# Designing a minibinder against a DUF4426 protein

The target is a DUF4426 domain-containing protein from Gammaproteobacteria. The site of interest spans short helices, a face of beta strands and nearby loops, including the C-terminal tail. All structures and binding outcomes here are computed predictions, not assay results.

Target sequence: MNFAYRVFSAISLGLLLCFSAASQAQETPPVTATSKQFGNDTVHFSVLNTSFLTPQVARSYGIVRGKNKFLINVSVRRQSGPDNIALRATINGTQSDLIHRTPLDFREVIEQDAVYYIAEFAISNDERRDFRLQVNVDDKPSYDVQFIKMLYVDK

Starting binder, 93 residues: DGLDFRLDGFPPLDLINSWEKQIEALMKSMAKNPKLEKLRKKALKKAKKQFNKSRKDLAKAKTEREKFKVVSKAIKIFDKAAKDFEKLVAKNQ

Computed backbone of the complex, before any changes:
């Protein structure tokens, strides 16, 4: 209860900065979002400072830990009756610091019952970053996801 | 085994809890014989006490920057505990 409320409170601060005009199809993304649902499919996304990976985890995923180095992790899951299954996808994405928009180079990671996509990037200072993803599964139209994160450099 | 990348946003408390579970698993993997079991238990008790302090510090943090600093210190507890235990294992072989 208080834990969930504290998490919402911290995330809600970023939401206030994202207010925009009412007439958008490309609406202001909620800063607190960690997933977006498209029918029975859910796109999950997270951003992590690579220095927060343990050495063993970083090694097993081929990630070099760095103070200013981050990863974005994307997965797609489908609810099919009682079953929730991982989907393979094509992910095209960018991240932006308000001036330049840079492509994200995603690679697939397959584990027993999980499939997810990792891209690594760096920042120079504490920054707000805008992420935009186009996720394609099957022959369906692209799932478009936008979100903002406040990122901190580990010093 | 590894970090579950499906943890959304990696809330600070969930990160600390996950690292405590990972250090326990790591120490078990390195201390496979009974001679090392006492050393493992002592090292793990020290690490758990340090993670408990991290959780207390997290509860006192008022800003996102303060929470980030607590998390940054907490992963260093993991790194040091792993290195120190590796040295103990090597010394006692």
């Amino acid at each position: 209860m208080n834990f969930a409320y504290r998490v919402f409170s911290a995330i809600s601060l970023g939401l206030l900065l994202c207010f925009s005009a009412a007439s958008q199809a490309q609406e202001t993304p909620p800063v607190t979002a960690t997933s977006k649902q498209f029918g029975n499919d859910t796109v999950h996304f997270s951003v992590l400072n690579t220095s927060f990976l343990t050495p063993q985890v970083a090694r097993s995923y081929g990630i070099v830990r760095g103070k200013n180095k981050f990863l974005i992790n994307v997965s797609v899951r489908r609810q099919s009756g009682p079953d929730n299954i991982a989907l393979r996808a094509t992910i095209n994405g960018t991240q932006s610091d308000l001036i330049h928009r840079t492509p994200l180079d995603f690679r697939e990671v397959i584990e027993q019952d999980a499939v997810y996509y990792i891209a690594e990037f760096a920042i120079s200072n504490d920054e707000r970053r805008d992420f935009r993803l186009q996720v394609n599964v099957d022959d369906k139209p692209s799932y478009d996801v936008q979100f903002i994160k406040m990122l901190y450099v580990d010093k | 085994d590894g970090l579950d990348f499906r943890l959304d946003g990696f809330p600070p408390l969930d990160l600390i809890n996950s690292w405590e579970k990972q250090i326990e698993a790591l120490m078990k993997s390195m201390a496979k014989n009974p001679k090392l079991e006492k050393l493992r238990k002592k090292a793990l008790k020290k690490a758990k006490k340090q993670f408990n302090k991290s959780r207390k510090d997290l509860a006192k943090a008022k800003t996102e920057r303060e929470k980030f600093k607590v998390v940054s210190k907490a992963i260093k507890i993991f790194d040091k505990a792993a290195k120190d235990f590796e040295k103990l294992v090597a010394k006692n072989q």

At the start, binder Trp19 in helix 1 and Phe68, Val71 and Ile75 in helix 3 gather around target Phe52. Helix 3 also meets the target's tail near Tyr152, while the binder's N-terminal loop reaches target Val57 and Tyr116. Each variant is made from the working design, meaning the best so far, and compared with it.

## 1. Asp8Glu/Asp79Glu

Q: What happens when Asp8Glu/Asp79Glu lengthens an acid in the N-terminal loop and another in helix 3?

A: Predicted affinity is lower. Asp8 rests against target Thr34, and Asp79 forms a salt bridge with target Arg65. The variant cannot be placed reliably. Since both charges remain, side-chain length may matter at one or both positions.

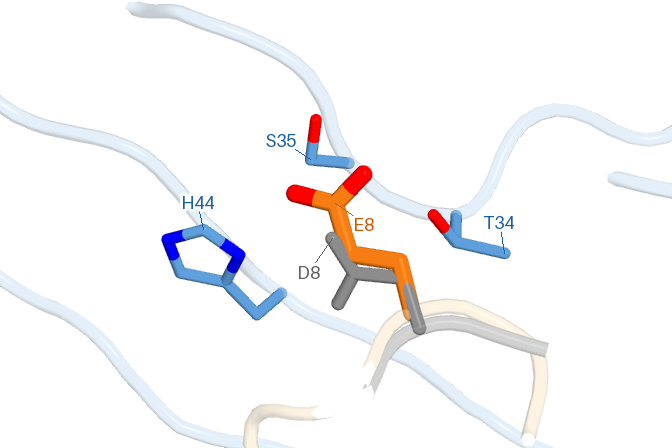
Asp8Glu, with the old side chain gray, the new one orange, and target Thr34, Ser35 and His44 blue. Only one of the repeated predictions is pictured each time, with dashes for its possible hydrogen bonds; a bond that most other predictions lack is treated as absent in the text.

## 2. Phe68Asn/Ile75Val

Q: How does helix 3 respond to the smaller side chains of Phe68Asn/Ile75Val?

A: Predicted affinity is far lower, with no dependable pose. Phe68 spans target Phe52 and tail residues Tyr152 to Asp154, while Ile75 touches target Phe52 and Thr54. Lost hydrophobic surface is a plausible cause, though the mutations cannot be separated.

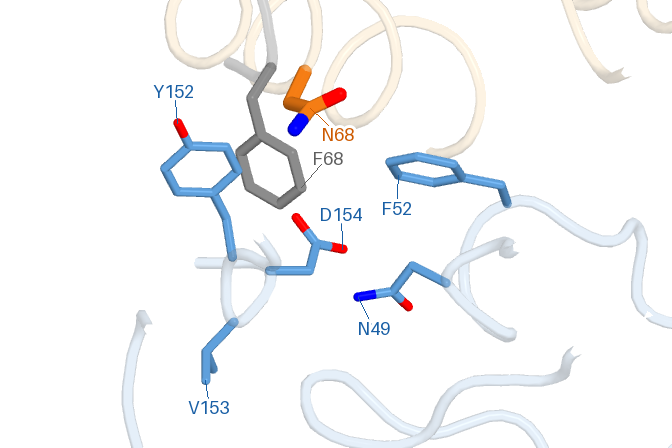
Phe68Asn among target Phe52, Tyr152, Val153 and Asp154.

## 3. Ile23Leu/Phe78Tyr

Q: What comes of Ile23Leu/Phe78Tyr, in helices 1 and 3?

A: Predicted affinity is far higher, and this becomes the working design. Position 23 makes no lasting target contact before or after, and Tyr78, despite its added hydroxyl, lies against target Thr54 and Pro55 just as phenylalanine does. The binder shifts, with Leu3 trading target Val57 for Ile118. These contacts leave the gain unexplained.

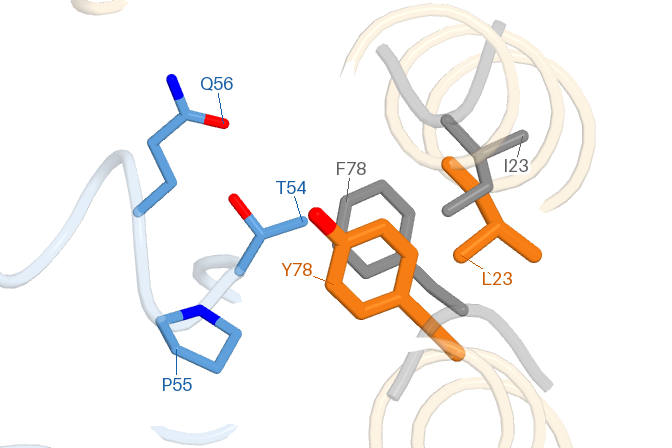
Ile23Leu/Phe78Tyr with target Thr54, Pro55 and Gln56.

## 4. Phe68Tyr

Q: Does the hydroxyl that Phe68Tyr adds in helix 3 matter?

A: Predicted affinity is about the same, so Phe68 stays. Tyrosine still touches target Phe52, Tyr152 and Val153, loses Asp154, and hydrogen-bonds to Asn49 and the Tyr152 backbone. The new bonds may merely repay the cost of taking the hydroxyl out of water.

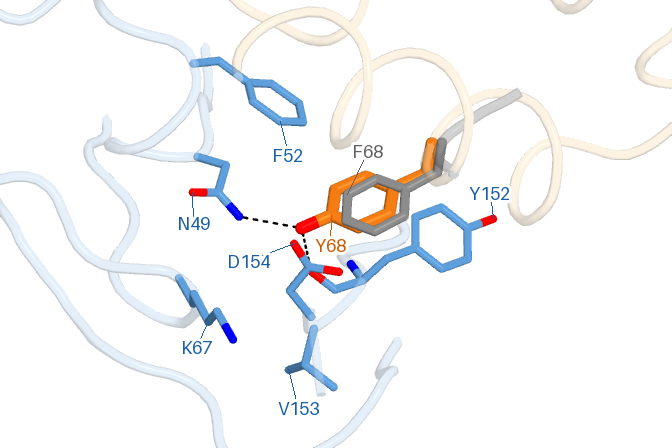
Phe68Tyr with target Asn49, Phe52, Tyr152 and Val153.

## 5. Leu15Ala/Glu64Leu/Tyr78Ala

Q: What does Leu15Ala/Glu64Leu/Tyr78Ala do across helices 1 and 3?

A: It gives far lower predicted affinity. In the working design, Leu15 grazes target Phe52, Glu64 meets Tyr152, and Tyr78 covers Thr54 and Pro55. The alanines probably sacrifice packing, but the variant's placement is too uncertain to tell.

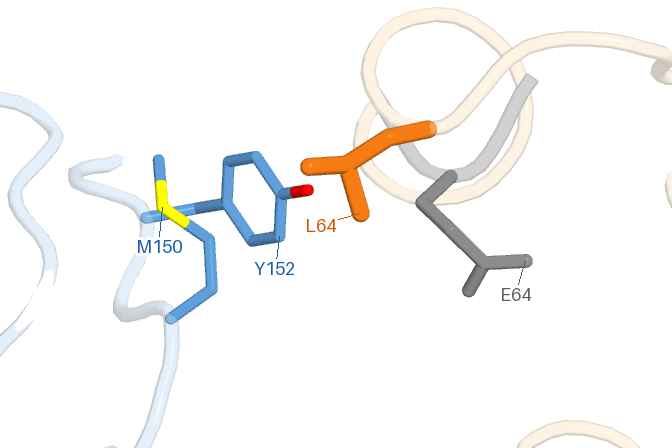
Glu64Leu, overlaid on the earlier pose, with target Met150 and Tyr152.

## 6. Arg65Lys

Q: What if Arg65Lys exchanges one positive side chain for another in helix 3?

A: Predicted affinity hardly changes, and the binder keeps Arg65. Although the pose moves, lysine retains the salt bridge to target Asp126 and the contact with Tyr152. It loses a hydrogen bond to the target's Val153 backbone but also avoids the like charge of Lys155, effects that may cancel.

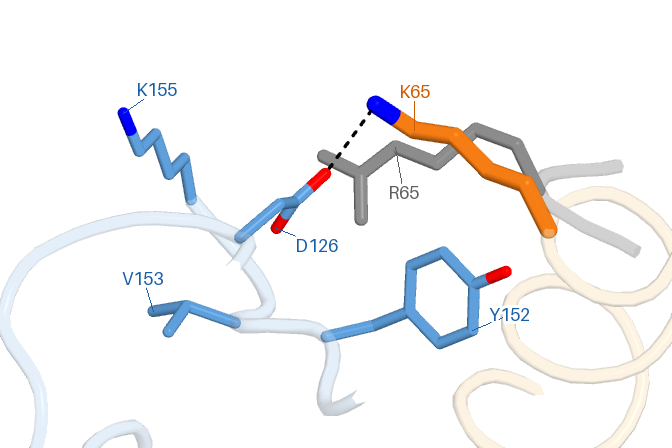
Arg65Lys with target Asp126, Tyr152, Val153 and Lys155.

## 7. Arg65Lys/Ser72Glu

Q: How does Arg65Lys/Ser72Glu fare, with an acid added further along helix 3?

A: Predicted affinity is far lower. Lys65 still reaches target Asp126 and Tyr152, and its neutrality alone points to Ser72Glu. Serine only brushes target Phe52 and Asp154, whereas glutamate presses against Asp154. The two negative charges likely repel, and the binder shifts.

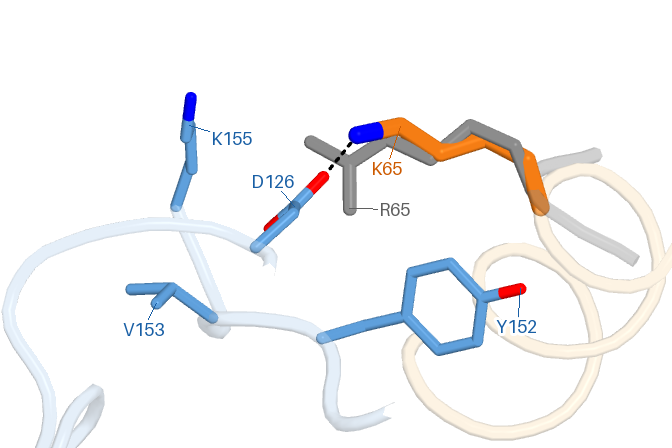
This variant's Arg65Lys beside target Asp126, Tyr152 and Lys155.

## 8. Ile75Lys

Q: What happens when Ile75Lys replaces a hydrophobic residue in helix 3 with a charged one?

A: Predicted affinity is higher, and Lys75 joins the working design. Like isoleucine, its carbon chain lies against target Phe52, but it also hydrogen-bonds to the Ser51 backbone. The binder resettles, bringing Arg6 onto target Tyr116 and Phe10 onto Ser46 and Leu48. These gains seem to outweigh some lost packing and the nearby positive charge of target Arg65.

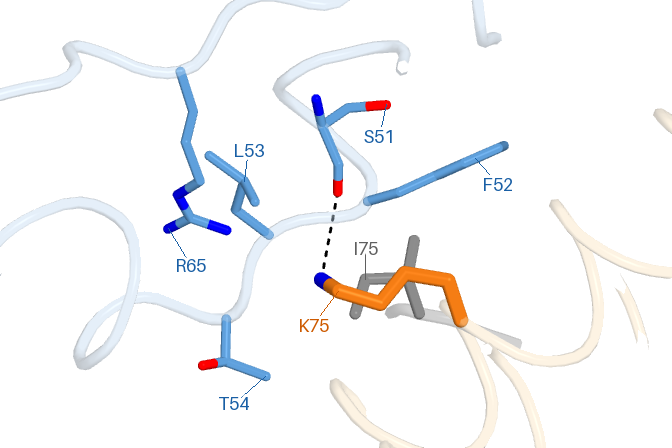
Ile75Lys with target Ser51, Phe52 and Arg65.

## 9. Glu64Asp

Q: Does shortening a helix 3 acid with Glu64Asp make a difference?

A: Yes, predicted affinity is far lower. Both acids only skim target Tyr152, so local contacts do not explain it. The pose changes and binder Arg6 leaves target Tyr116. Aspartate's weaker preference for helices might contribute.

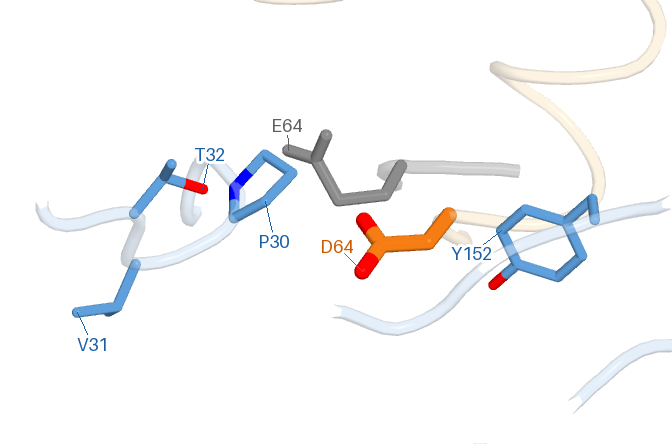
Glu64Asp with target Pro30, Val31, Thr32 and Tyr152.

## 10. Arg65Lys/Lys67Arg

Q: What about Arg65Lys/Lys67Arg, which preserves the charge of helix 3?

A: The result is far lower predicted affinity. Lys65 stays against target Tyr152 but lacks the backbone hydrogen bond to it and the salt bridge to Asp126. Position 67 holds no steady contact either way. The binder moves and its Arg6 loses target Tyr116; neither mutation can be blamed alone.

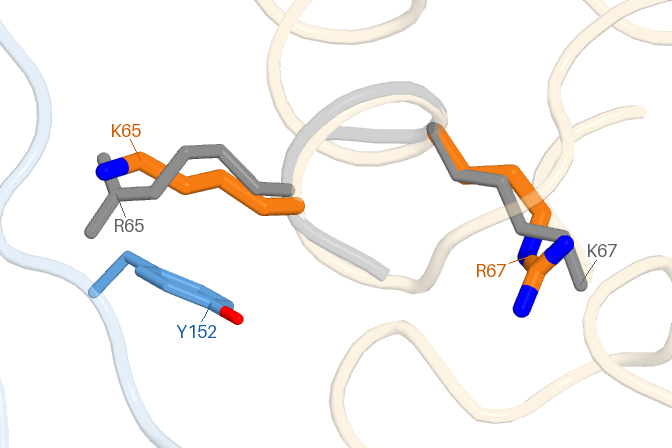
Arg65Lys/Lys67Arg with target Tyr152, the old binder overlaid on the new pose.

## 11. Asp8Asn

Q: What follows when Asp8Asn removes a charge from the N-terminal loop?

A: Predicted affinity is lower. Asp8 hydrogen-bonds to target His44, while asparagine finds no stable partner. As the two are similar in size, the carboxylate probably helps hold this stretch against the target.

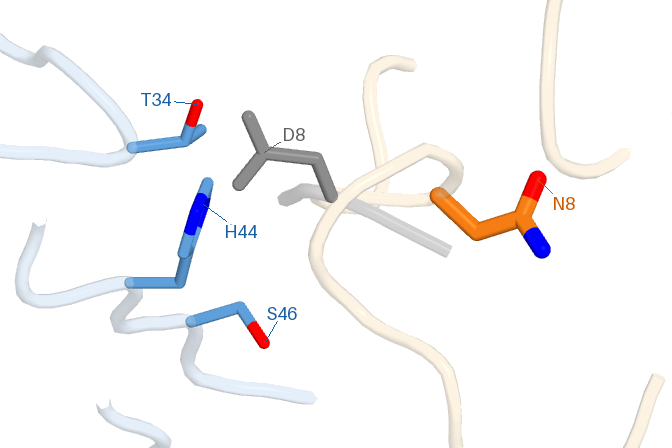
Asp8Asn with target Thr34, His44 and Ser46.

## 12. Phe5Tyr/Phe10Leu

Q: How does the loop respond to Phe5Tyr/Phe10Leu?

A: Predicted affinity comes out far lower. Phe5 nestles among target Tyr61, Tyr116 and Ile118, with a backbone hydrogen bond to Asn73, and Phe10 lies along target Ser46 to Leu48. In the shifted pose, neither replacement holds a contact. A hydroxyl may suit Phe5's largely nonpolar surroundings poorly, but its effect is not isolated.

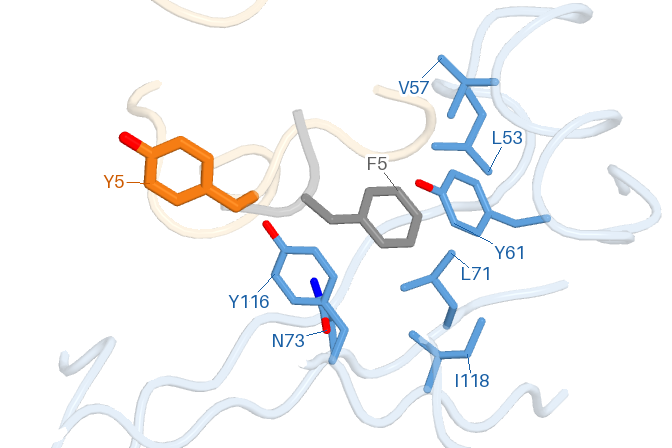
Phe5Tyr with target Tyr61, Asn73, Tyr116 and Ile118.

## 13. Pro34Glu/Lys75Val/Tyr78Phe

Q: What is the effect of Pro34Glu/Lys75Val/Tyr78Phe, in helices 2 and 3?

A: Predicted affinity is far lower. Position 34 makes no steady target contact. Val75 touches target Phe52 but cannot supply the bond to Ser51, while Phe78 meets Thr54 and adds Pro55. The loop's contacts also rearrange. The missing hydrogen bond is one possible cause among several.

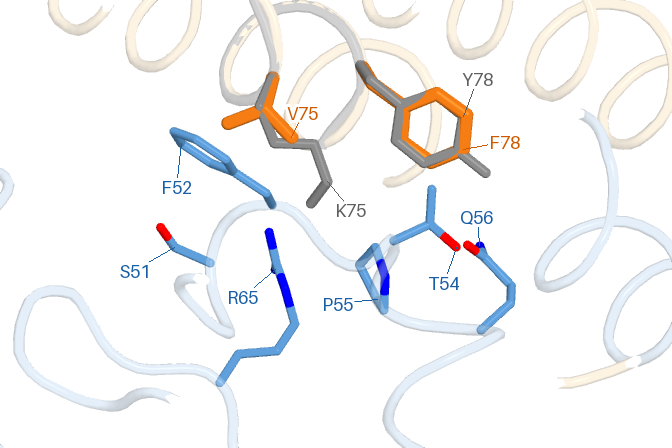
Lys75Val/Tyr78Phe with target Ser51, Phe52, Thr54 and Pro55, the old binder overlaid on the new pose.

## 14. Leu3Phe/Lys75His

Q: What if Leu3Phe/Lys75His introduces rings into the loop and helix 3?

A: This variant has far lower predicted affinity. Position 3 touches target Val57 either way. His75 stays on target Phe52 but bonds to Asp154 instead of Ser51. The binder shifts, and despite new contacts elsewhere, Phe10 comes off target Ser46 and Leu48, which may contribute to the loss.

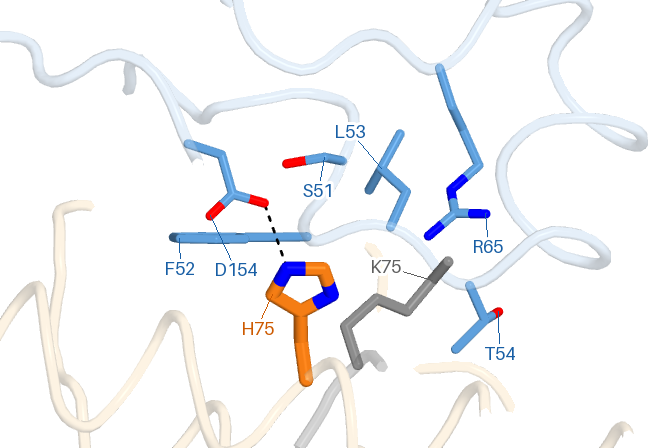
Lys75His with target Ser51, Phe52, Arg65 and Asp154.

## 15. Leu15Arg/Leu26Trp

Q: How does helix 1 handle the larger side chains of Leu15Arg/Leu26Trp?

A: Predicted affinity is far lower, and no reliable pose emerges. Leu15 sits against target Leu48, and Leu26 lightly touches Gln56. Arginine may put a charge on a hydrophobic patch, or tryptophan may crowd the interface.

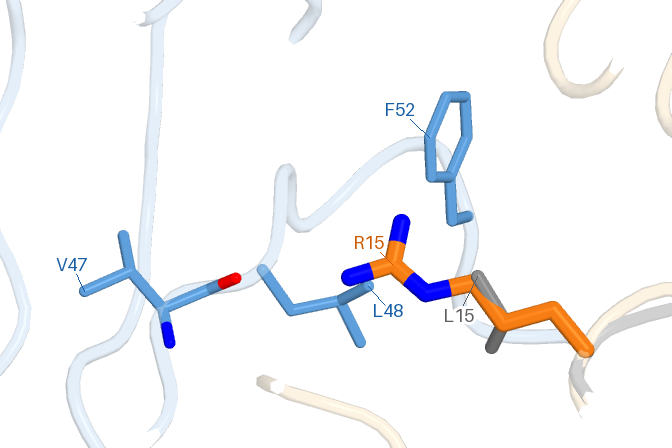
Leu15Arg, overlaid on the earlier pose, with target Val47, Leu48 and Phe52.

## 16. Asp8Ser/Glu64Pro

Q: What does Asp8Ser/Glu64Pro do to the loop and helix 3?

A: It leaves predicted affinity far lower and the pose uncertain. Serine removes the carboxylate that bonds to target His44. Glu64 only grazes target Tyr152, but proline could distort the helix there. Either mutation might be responsible.

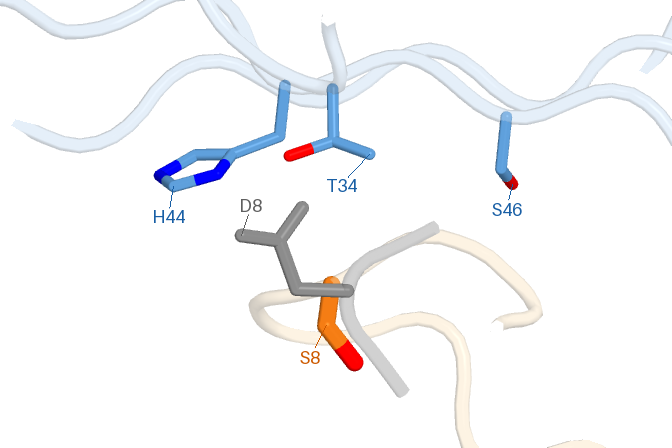
Asp8Ser with target Thr34, His44 and Ser46.

## 17. Leu3Phe/Phe68Met/Tyr78Phe

Q: How do the hydrophobic replacements Leu3Phe/Phe68Met/Tyr78Phe fare in the loop and helix 3?

A: Predicted affinity is far lower. Beforehand, Leu3 contacts target Val57, Phe68 contacts Phe52, Tyr152 and Asp154, and Tyr78 contacts Thr54. Flexible methionine may substitute poorly for the flat Phe68 ring, but without a trustworthy pose the cause stays open.

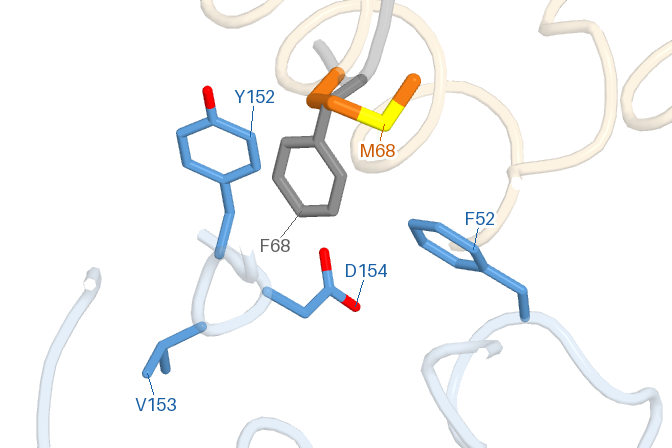
Phe68Met with target Phe52, Tyr152, Val153 and Asp154.

## 18. Phe10Asn/Pro11Ser/Arg65Lys

Q: What happens when Phe10Asn/Pro11Ser/Arg65Lys pairs a more polar loop with lysine in helix 3?

A: Predicted affinity is higher, and all three mutations are kept. Asn10 replaces packing along target Ser46 to Leu48 with a hydrogen bond to Ser46, while position 11 still has no steady partner. Lys65 keeps its contacts with target Tyr152 but loses the Asp126 salt bridge. Binder Arg6 trades target Tyr116 for a salt bridge with Asp113, Leu3 gains Gln56, and Phe5 gains Val57. A better-seated loop may explain the gain, though no single mutation can take credit.

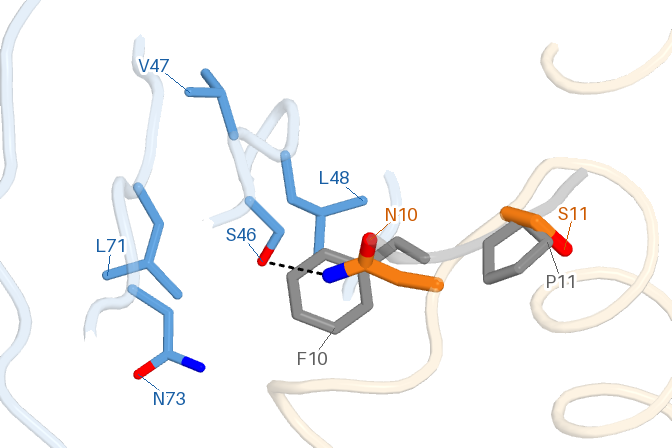
Phe10Asn/Pro11Ser with target Ser46, Val47, Leu48 and Asn73.

## The resulting design

The best design carries Phe10Asn/Pro11Ser/Ile23Leu/Arg65Lys/Ile75Lys/Phe78Tyr. Its predicted affinity is far higher than that of the start, and its interface is modelled with confidence.

Final sequence: DGLDFRLDGNSPLDLINSWEKQLEALMKSMAKNPKLEKLRKKALKKAKKQFNKSRKDLAKAKTEKEKFKVVSKAKKIYDKAAKDFEKLVAKNQ

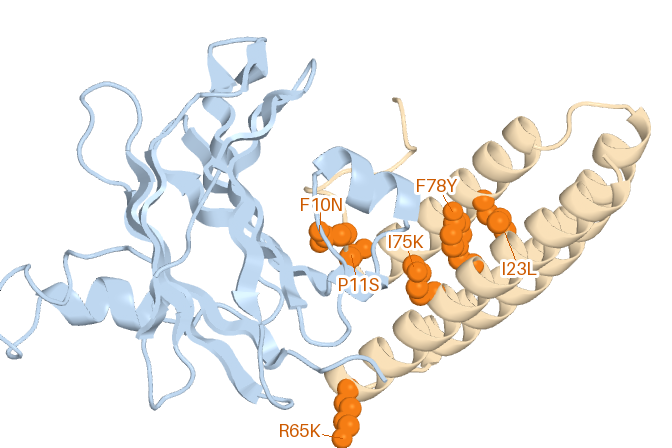
The whole final complex, target pale blue and binder pale orange, with side chains that differ from the start as orange spheres.

## What this target wants from a binder

The predictions favor a hydrophobic collar around target Phe52, built from binder Trp19, Val71 and an aromatic ring at 68, either phenylalanine or tyrosine. At 75 they favor lysine, which both packs and reaches the target's Ser51 backbone. Alongside, binder Leu15 covers target Leu48, Gln22 and Tyr78 meet target Thr54, and a long basic side chain at 65 lies against target Tyr152.

In the binder's loop, the favored design places hydrophobic Leu3, Phe5 and Leu7 on the patch around target Val57 and Tyr61. Polar partners complete it: binder Arg6 for target Asp113, Asp8 for Tyr116, and Asn10 for Ser46.

The predictions disfavor glutamate at binder position 72, beside target Asp154, as well as asparagine at 8 and aspartate at 64. Variants that replace Phe5, Leu15 or Lys75, or remove the ring at 68 or 78, also fare poorly, although these mutations always come with others and their separate costs are unknown.